# Mutational analysis of a minibinder against a DUF6504 protein

An exposed β-strand edge poses a mixed chemical problem: a binder must pair with backbone hydrogen-bond groups, cover the greasy side chains around them and accommodate nearby charges. Here the target was a DUF6504 domain-containing protein from Bacillota, possibly one domain of it, and the site combined strands and loops bearing nonpolar and basic residues. All structures and changes in binding were computed, and none was checked by experiment.

Target sequence: MMFEEIKEPVTVVAVFSRSKVAPRLFTWRQRNYSISRVTASWSDYEGEARRLFFSVVTDGANLYELCFHTRSLQWNLLRIYHD

Starting minibinder, 94 residues: MKLKVNEFEFKIKNILYERDREVRNPDSGEEVYIELIAFRHEGRVVLAALAIKDKDDPEPLAVLISTNDPDISEEELDKRFDIVLDVIKEELSQ

The two are predicted to dock like this:
């Protein structure tokens, strides 16, 4: 298993509803990626602020790890897992 | 303005642009009122679309986009609002 650590801001379109927070697509380095499935989600705290993490797949073989910081409302792409 | 969705509370201040649209729920045929807001948050521009089924009792469904461009143009914001509207239509079709 190989991964690249990215840690870059990205633009994410995400749905917030009563039952879910779901990223739907993200833009990284001027390329758009449609998220076909969220394979895992988890959260932790950075101080009093909560961070939300999502492992997502697109139409390719890669797995992308996204992070949403609930205070700043910023999304980051943390890692890409190559398969 | 305060938006409570799920376990989150978003404080919307420093509004740059507001738009409103009506979209038809493809399953029910009901028109849903969507408020589109671009606001500045901690130096960045954030776009929110809020689905409001009843103007007197809005039901929270929010789509958020955070940008890294503090000088994003109104034209570019409008393009991103179109993307958000498409996402909302998909969510409403469930």
């Amino acid at each position: 298993m190989m991964f690249e650590e990215i840690k870059e801001p990205v633009t994410v379109v995400a749905v917030f509803s009563r039952s879910k927070v779901a990223p739907r697509l993200f833009t990284w380095r001027q390329r758009n990626y449609s998220i076909s499935r969220v394979t895992a989600s988890w959260s932790d705290y950075e101080g009093e602020a909560r961070r939300l993490f999502f492992s997502v797949v697109t139409d390719g073989a890669n797995l992308y790890e996204l992070c949403f910081h609930t205070r700043s409302l910023q999304w980051n792409l943390l890692r890409i897992y190559h398969d | 303005m305060k938006l409570k969705v799920n376990e989150f509370e978003f404080k919307i201040k420093n509004i740059l642009y507001e738009r409103d649209r009506e979209v038809r729920n493809p399953d029910s045929g009901e028109e849903v009122y969507i408020e589109l807001i671009a606001f500045r948050h901690e130096g960045r521009v954030v776009l929110a679309a809020l689905a409001i089924k009843d103007k007197d009792d809005p039901e929270p469904l929010a789509v958020l986009i955070s940008t890294n461009d503090p000088d994003i143009s109104e034209e570019e914001l409008d393009k991103r609002f179109d993307i958000v509207l498409d996402v909302i239509k998909e969510e409403l079709s469930q």

In the starting model, the binder's sixth strand paired with the backbone of target Ala14 and Phe16. Binder phenylalanines covered target Phe16 and Leu73, while glutamates on the binder's helix met target Lys20 and Arg24. Each step mutated the baseline, the best design up to that point, and was compared with it.

## 1. Val87Arg

Val87Arg was predicted to weaken binding and was dropped. The helix valine had packed against target Val13 and Arg24. Arginine lost Val13 and brought a positive charge close to Arg24, whose salt bridge with binder Glu90 disappeared. Charge repulsion was the likely cause.

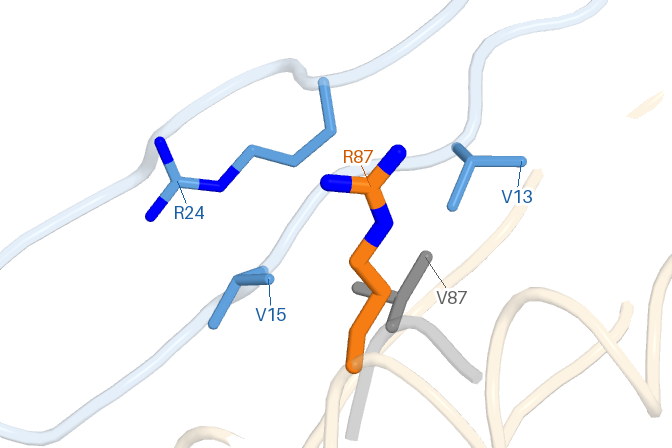
Val87Arg near target Val13, Val15 and Arg24, with the old side chain gray, the new one orange and target residues blue. Throughout, dashed lines are the polar contacts of just the one model drawn; some don't hold up in repeat predictions, and the text doesn't count them.

## 2. Arg44Lys and Glu90Asp

With Arg44Lys and Glu90Asp, predicted binding was essentially unchanged, and the baseline stood. On the fifth strand, lysine reproduced arginine's hydrogen bond to the target Ser72 backbone and its packing on Gln74. The shorter Asp90 lost the salt bridge to target Arg24, while binder Asn68 gained a hydrogen bond to target Gln74. That bridge appeared dispensable here.

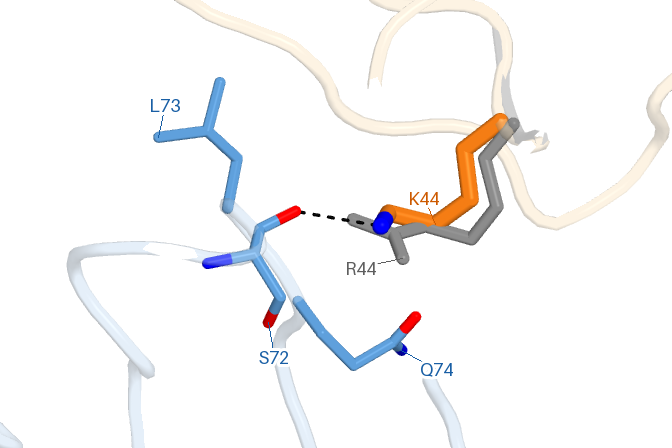
Arg44Lys beside target Ser72, Leu73 and Gln74.

## 3. Phe8Gln and Arg44Lys

Phe8Gln with Arg44Lys left predicted affinity about level, so neither was kept. Phe8, on the second strand, had rested against target Phe16, Val21, Leu52 and Thr70; glutamine instead hydrogen-bonded to Thr70. Lys44 retained only its packing on target Gln74. New packing by binder Val5 and Asn6 may have compensated for the missing ring.

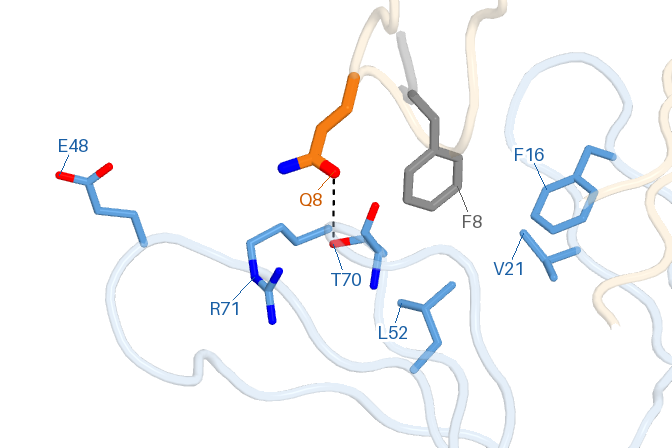
Phe8Gln among target Phe16, Val21, Leu52 and Thr70.

## 4. Glu59Asp

Predicted affinity increased with Glu59Asp, which entered the baseline. The loop glutamate had only grazed target Arg18, whereas aspartate packed against it. The shorter side chain presumably fitted better while keeping a negative charge near the arginine.

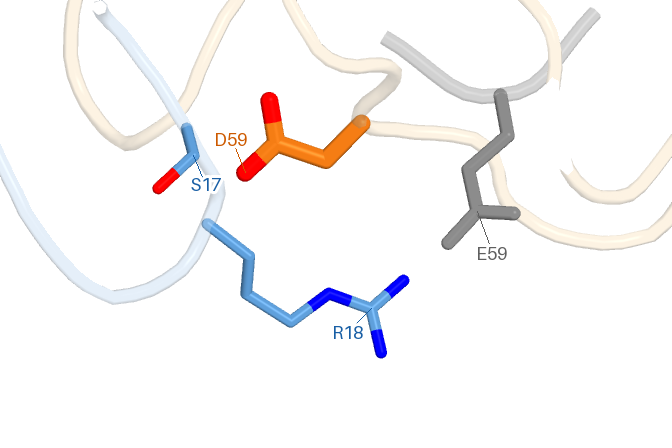
Glu59Asp near target Ser17 and Arg18, with the old binder superimposed on the new pose.

## 5. Pro58Ala and Ser66Ile

The Pro58Ala and Ser66Ile variant was inferior by the score and was discarded. Loop position 58 made no lasting target contact in either form. On the sixth strand, isoleucine replaced serine's hydrogen bond to the target Leu73 backbone with nonpolar packing. Either the missing hydroxyl or a loop loosened by removing proline could have been responsible.

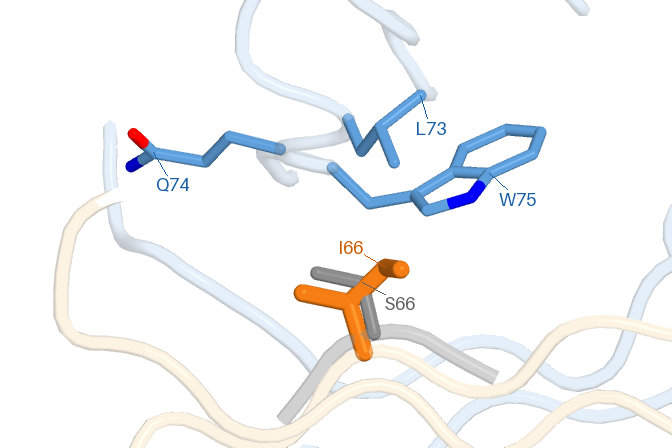
Ser66Ile beside target Leu73, Gln74 and Trp75.

## 6. Ile65Thr

Ile65Thr made little difference to predicted binding and was not retained. Threonine, β-branched like isoleucine, preserved this sixth-strand position's packing on target Val13 and added a hydrogen bond to the Val12 backbone. The polar gain may have offset the smaller nonpolar surface.

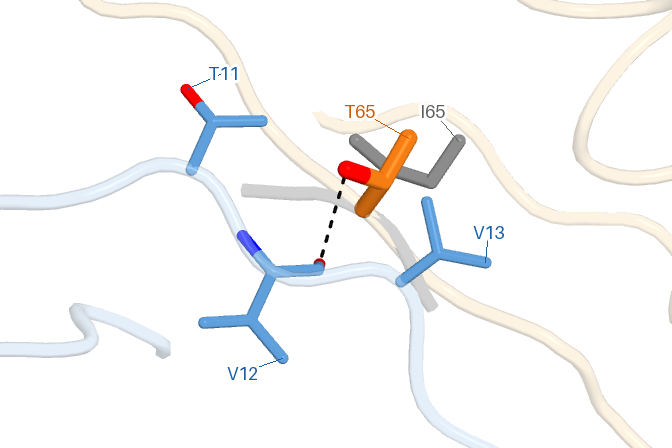
Ile65Thr against target Thr11, Val12 and Val13.

## 7. Phe8Lys and Glu42Ala

Phe8Lys with Glu42Ala sharply reduced predicted binding, and both were rejected. Lysine held none of the ring's target contacts, and neighboring binder Asn6 lost its hold on target Ser17 and Arg18. Loop residue 42 still packed on target Ser72. Since glutamine had been tolerated at position 8, a charge in this largely nonpolar patch was a plausible culprit, though the mutations were not separated.

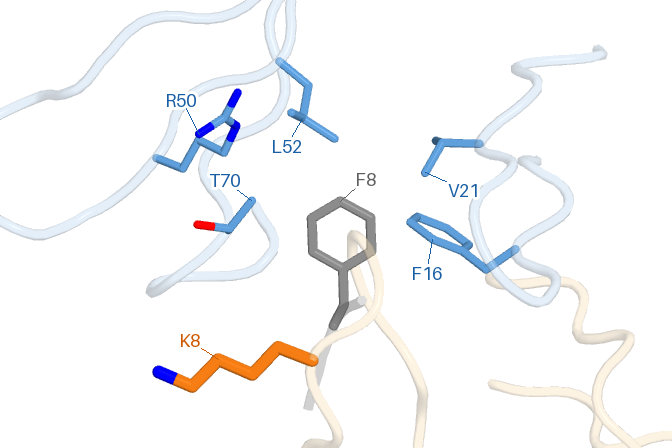
Phe8Lys near target Phe16, Val21, Arg50, Leu52 and Thr70.

## 8. Phe10Thr and Glu91Arg

Predicted affinity decreased steeply with Phe10Thr and Glu91Arg, leaving the baseline in place. Phe10, on the second strand, had covered target Phe16 and Leu73; threonine scarcely reached Leu73. On the helix, Arg91 forfeited glutamate's salt bridges to target Lys20 and Arg24 and most of its contact with Val15. Lost nonpolar cover and charge reversal could each have contributed.

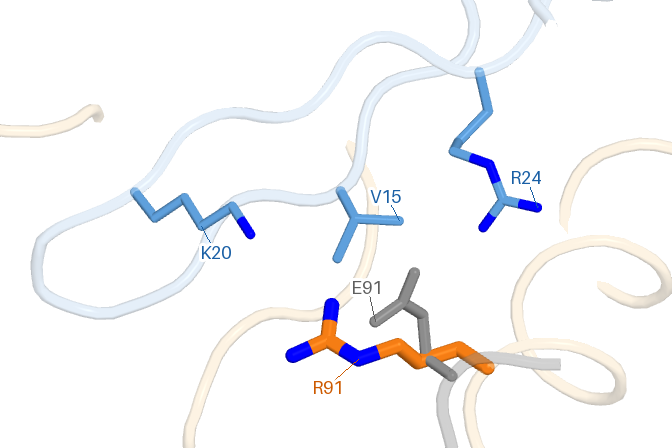
Glu91Arg near target Val15, Lys20 and Arg24.

## 9. His41Phe and Asn68Thr

His41Phe and Asn68Thr together were predicted to strengthen binding, and both were carried forward. On the fourth strand, phenylalanine gave up histidine's hydrogen bond to the target Arg71 backbone but kept packing on Ser72 and Leu73, a surface suited to a nonpolar ring. Loop residue 68, previously touching only target Pro9, now also met Val10 and made a backbone hydrogen bond to Thr11. Binder Ser66 paired with the target Val12 backbone, and binder Thr67 packed on target Thr11. The longer strand pairing may explain the gain, which could not be assigned to either mutation.

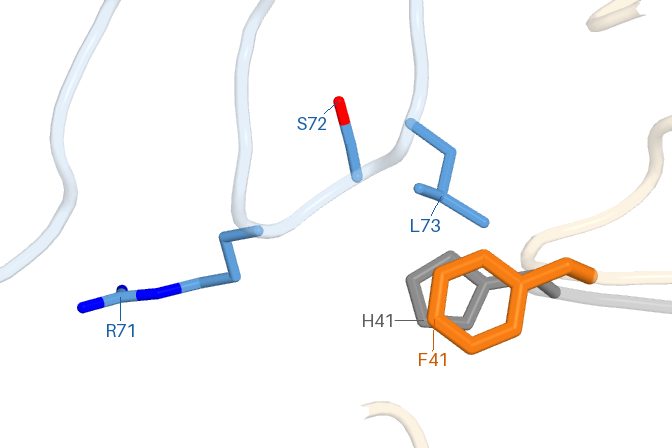
His41Phe beside target Arg71, Ser72 and Leu73.

## 10. Asn6Leu

Predicted binding was reduced by Asn6Leu, which was set aside. Leucine traded the loop asparagine's hydrogen bond to the target Lys20 backbone for packing on Val21 and Leu52. Binder Phe8 and Phe39 lost contact with target Leu52 and Leu73, respectively. The added packing apparently did not repay the lost polar anchor and rearrangement.

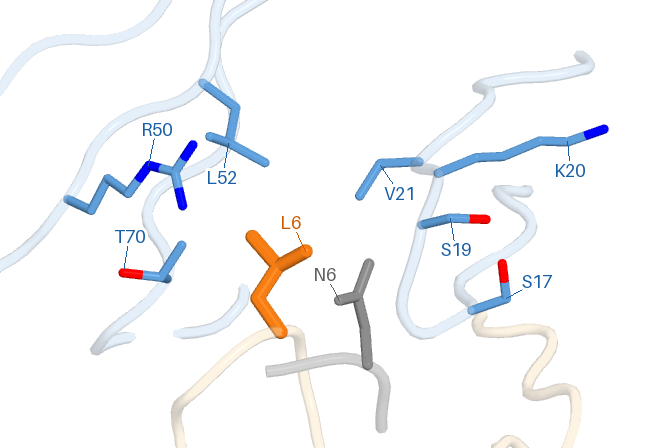
Asn6Leu near target Ser17, Lys20, Val21 and Leu52.

## 11. Ala62Val and Glu91Gln

Ala62Val with Glu91Gln was far inferior by the score and was not adopted. Val62, on the sixth strand, kept the backbone pairing with target Phe16. Gln91 still packed on target Val15, but its salt bridge to Arg24 became a hydrogen bond. Farther away, binder Ser66 and Thr67 disengaged from target Val12 and Thr11, suggesting that the strand pairing had frayed.

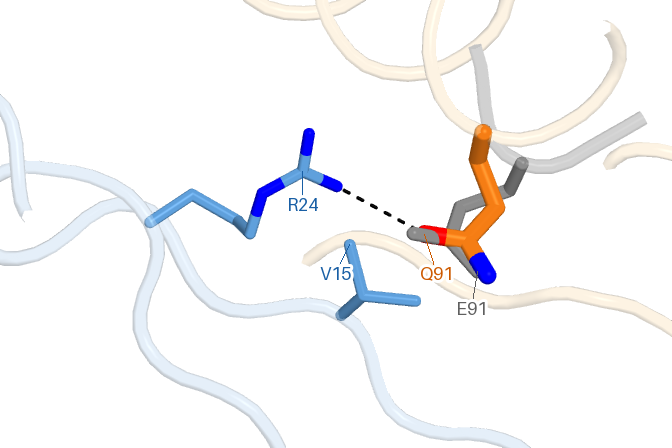
Glu91Gln beside target Val15 and Arg24.

## 12. Ala62Val

Alone, Ala62Val decreased predicted affinity, so the baseline stayed. The backbone bond to target Phe16 persisted, and binder Asn6 and Leu61 gained contacts with target Arg18 and Val15, respectively. These contacts did not explain the decline.

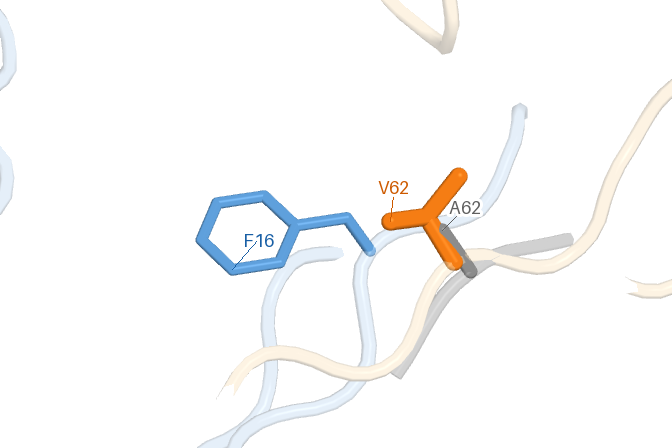
Ala62Val opposite target Phe16.

## 13. Phe10Tyr and Ala62Val

Phe10Tyr with Ala62Val was superior by the score and became the baseline. Tyrosine retained the ring's packing on target Leu73, added packing on Thr70 and hydrogen-bonded to the Thr70 backbone. Val62 remained paired with target Phe16, although binder Glu90 lost its bridge to target Arg24. Because Ala62Val alone had been unfavorable, the gain pointed to Tyr10, probably through its hydroxyl.

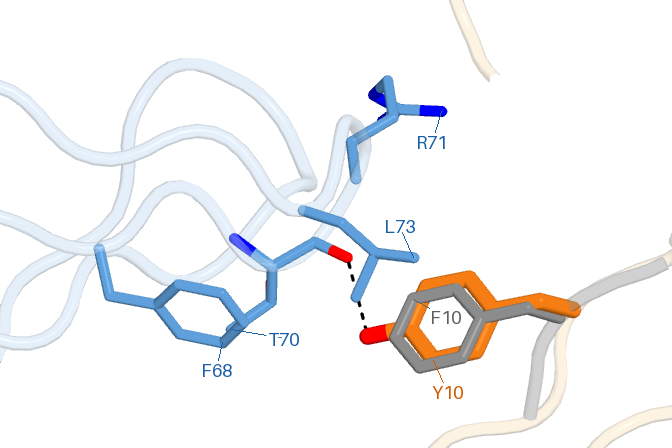
Phe10Tyr among target Phe68, Thr70, Arg71 and Leu73.

## 14. Val5Leu

Predicted affinity hardly moved with Val5Leu, and valine was kept. Both side chains packed from the first strand onto target Phe16, so the extra carbon found no new partner.

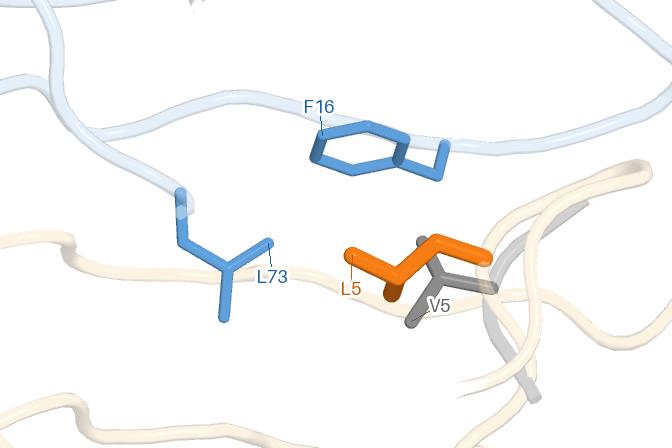
Val5Leu near target Phe16 and Leu73.

## 15. Asp27Lys and Glu91Gln

Asp27Lys and Glu91Gln were predicted to weaken binding greatly and were dropped. Loop position 27 had no stable target contact before or after, although the mutation made the binder less negative toward a basic site. Gln91 again hydrogen-bonded to target Arg24 in place of the salt bridge. Binder residues 66 to 68 lost contacts with target Thr11 and Val12, a fraying that may have driven the decline.

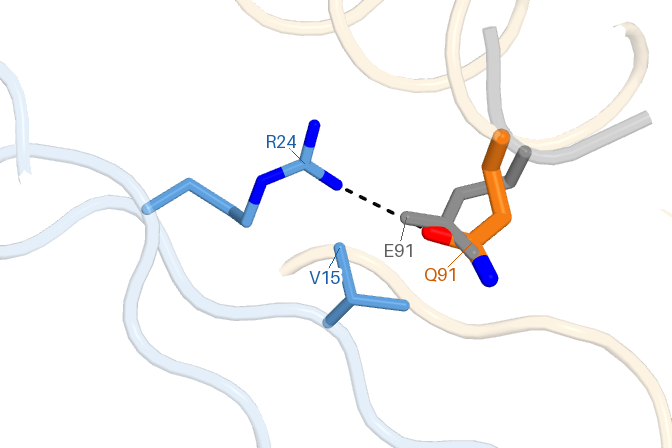
Glu91Gln near target Val15 and Arg24.

## 16. Phe39Tyr and Glu91Tyr

A large drop in predicted affinity followed Phe39Tyr with Glu91Tyr, and neither was retained. On the fourth strand, Tyr39 made only marginal contact with target Leu73, which phenylalanine had packed against. Tyr91 kept target Val15 but lost the bridge to Arg24, and binder Ser66 again unpaired from target Val12. The individual contributions were unresolved.

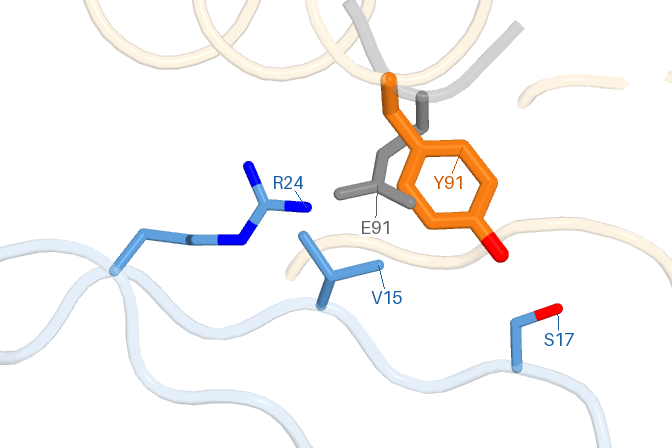
Glu91Tyr near target Val15, Ser17 and Arg24.

## 17. Glu42Asp and Glu91Gln

Glu42Asp with Glu91Gln left predicted binding roughly unchanged, and the baseline held. Asp42 still touched target Ser72 but lost the backbone hydrogen bond to Gln74. Gln91 hydrogen-bonded to target Arg24, which regained its bridge with binder Glu90. That bridge had also returned in step 15, so it could not alone explain the tolerance. The clearer difference was that the strand pairing survived.

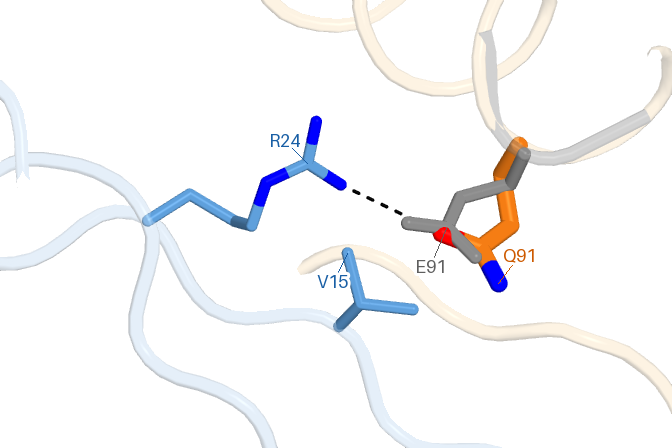
Glu91Gln alongside target Val15 and Arg24.

## 18. Glu7Asp and Phe41Asp

Predicted binding was strongly reduced by Glu7Asp with Phe41Asp, and both were rejected. Loop position 7 only brushed the target in either form. Asp41 lost the ring's packing on target Leu73 and scarcely met Ser72, while binder Asn6 lost contacts with target Phe16, Ser17 and Ser19. A small, charged group probably suited the leucine surface poorly, and new salt bridges to target Arg18 and Arg24 did not compensate.

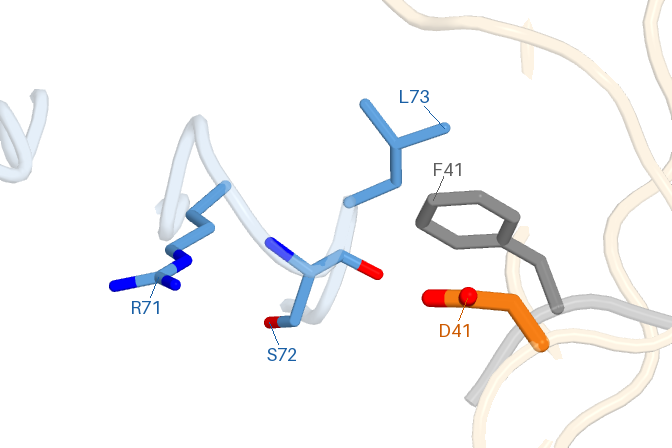
Phe41Asp beside target Arg71, Ser72 and Leu73.

## Final design and requirements of the site

The best design came from step 13 and carried Phe10Tyr, His41Phe, Glu59Asp, Ala62Val and Asn68Thr. It was far superior to the start by the score, with a confidently predicted interface.

Final sequence: MKLKVNEFEYKIKNILYERDREVRNPDSGEEVYIELIAFRFEGRVVLAALAIKDKDDPDPLVVLISTTDPDISEEELDKRFDIVLDVIKEELSQ

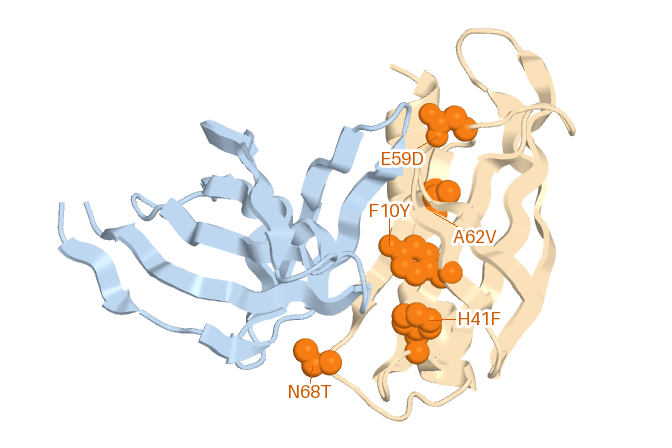
The final complex, with the target pale blue, the binder pale orange and side chains that differ from the start shown as orange spheres.

The predictions favored extended backbone pairing, from binder Val62, Leu64, Ser66 and Thr68 to target Phe16, Ala14, Val12 and Thr11, respectively. They also favored aromatic cover of target Leu73 by binder positions 10, 39 and 41, with tyrosine at 10 reaching the Thr70 backbone. Asparagine at binder position 6 and aspartate at 59 suited the target loop around Arg18. Glutamate at binder position 91 was the safest partner for target Arg24, although glutamine was tolerated in one combination. Binder positions 5, 44 and 65 accepted similar replacements.

The predictions argued against positive charge facing target Arg24 and against designs that shortened the strand pairing. More tentatively, because the mutations came in pairs, they disfavored charged residues at binder positions 8 and 41, a small residue at 10 and loss of the Ser66 hydroxyl.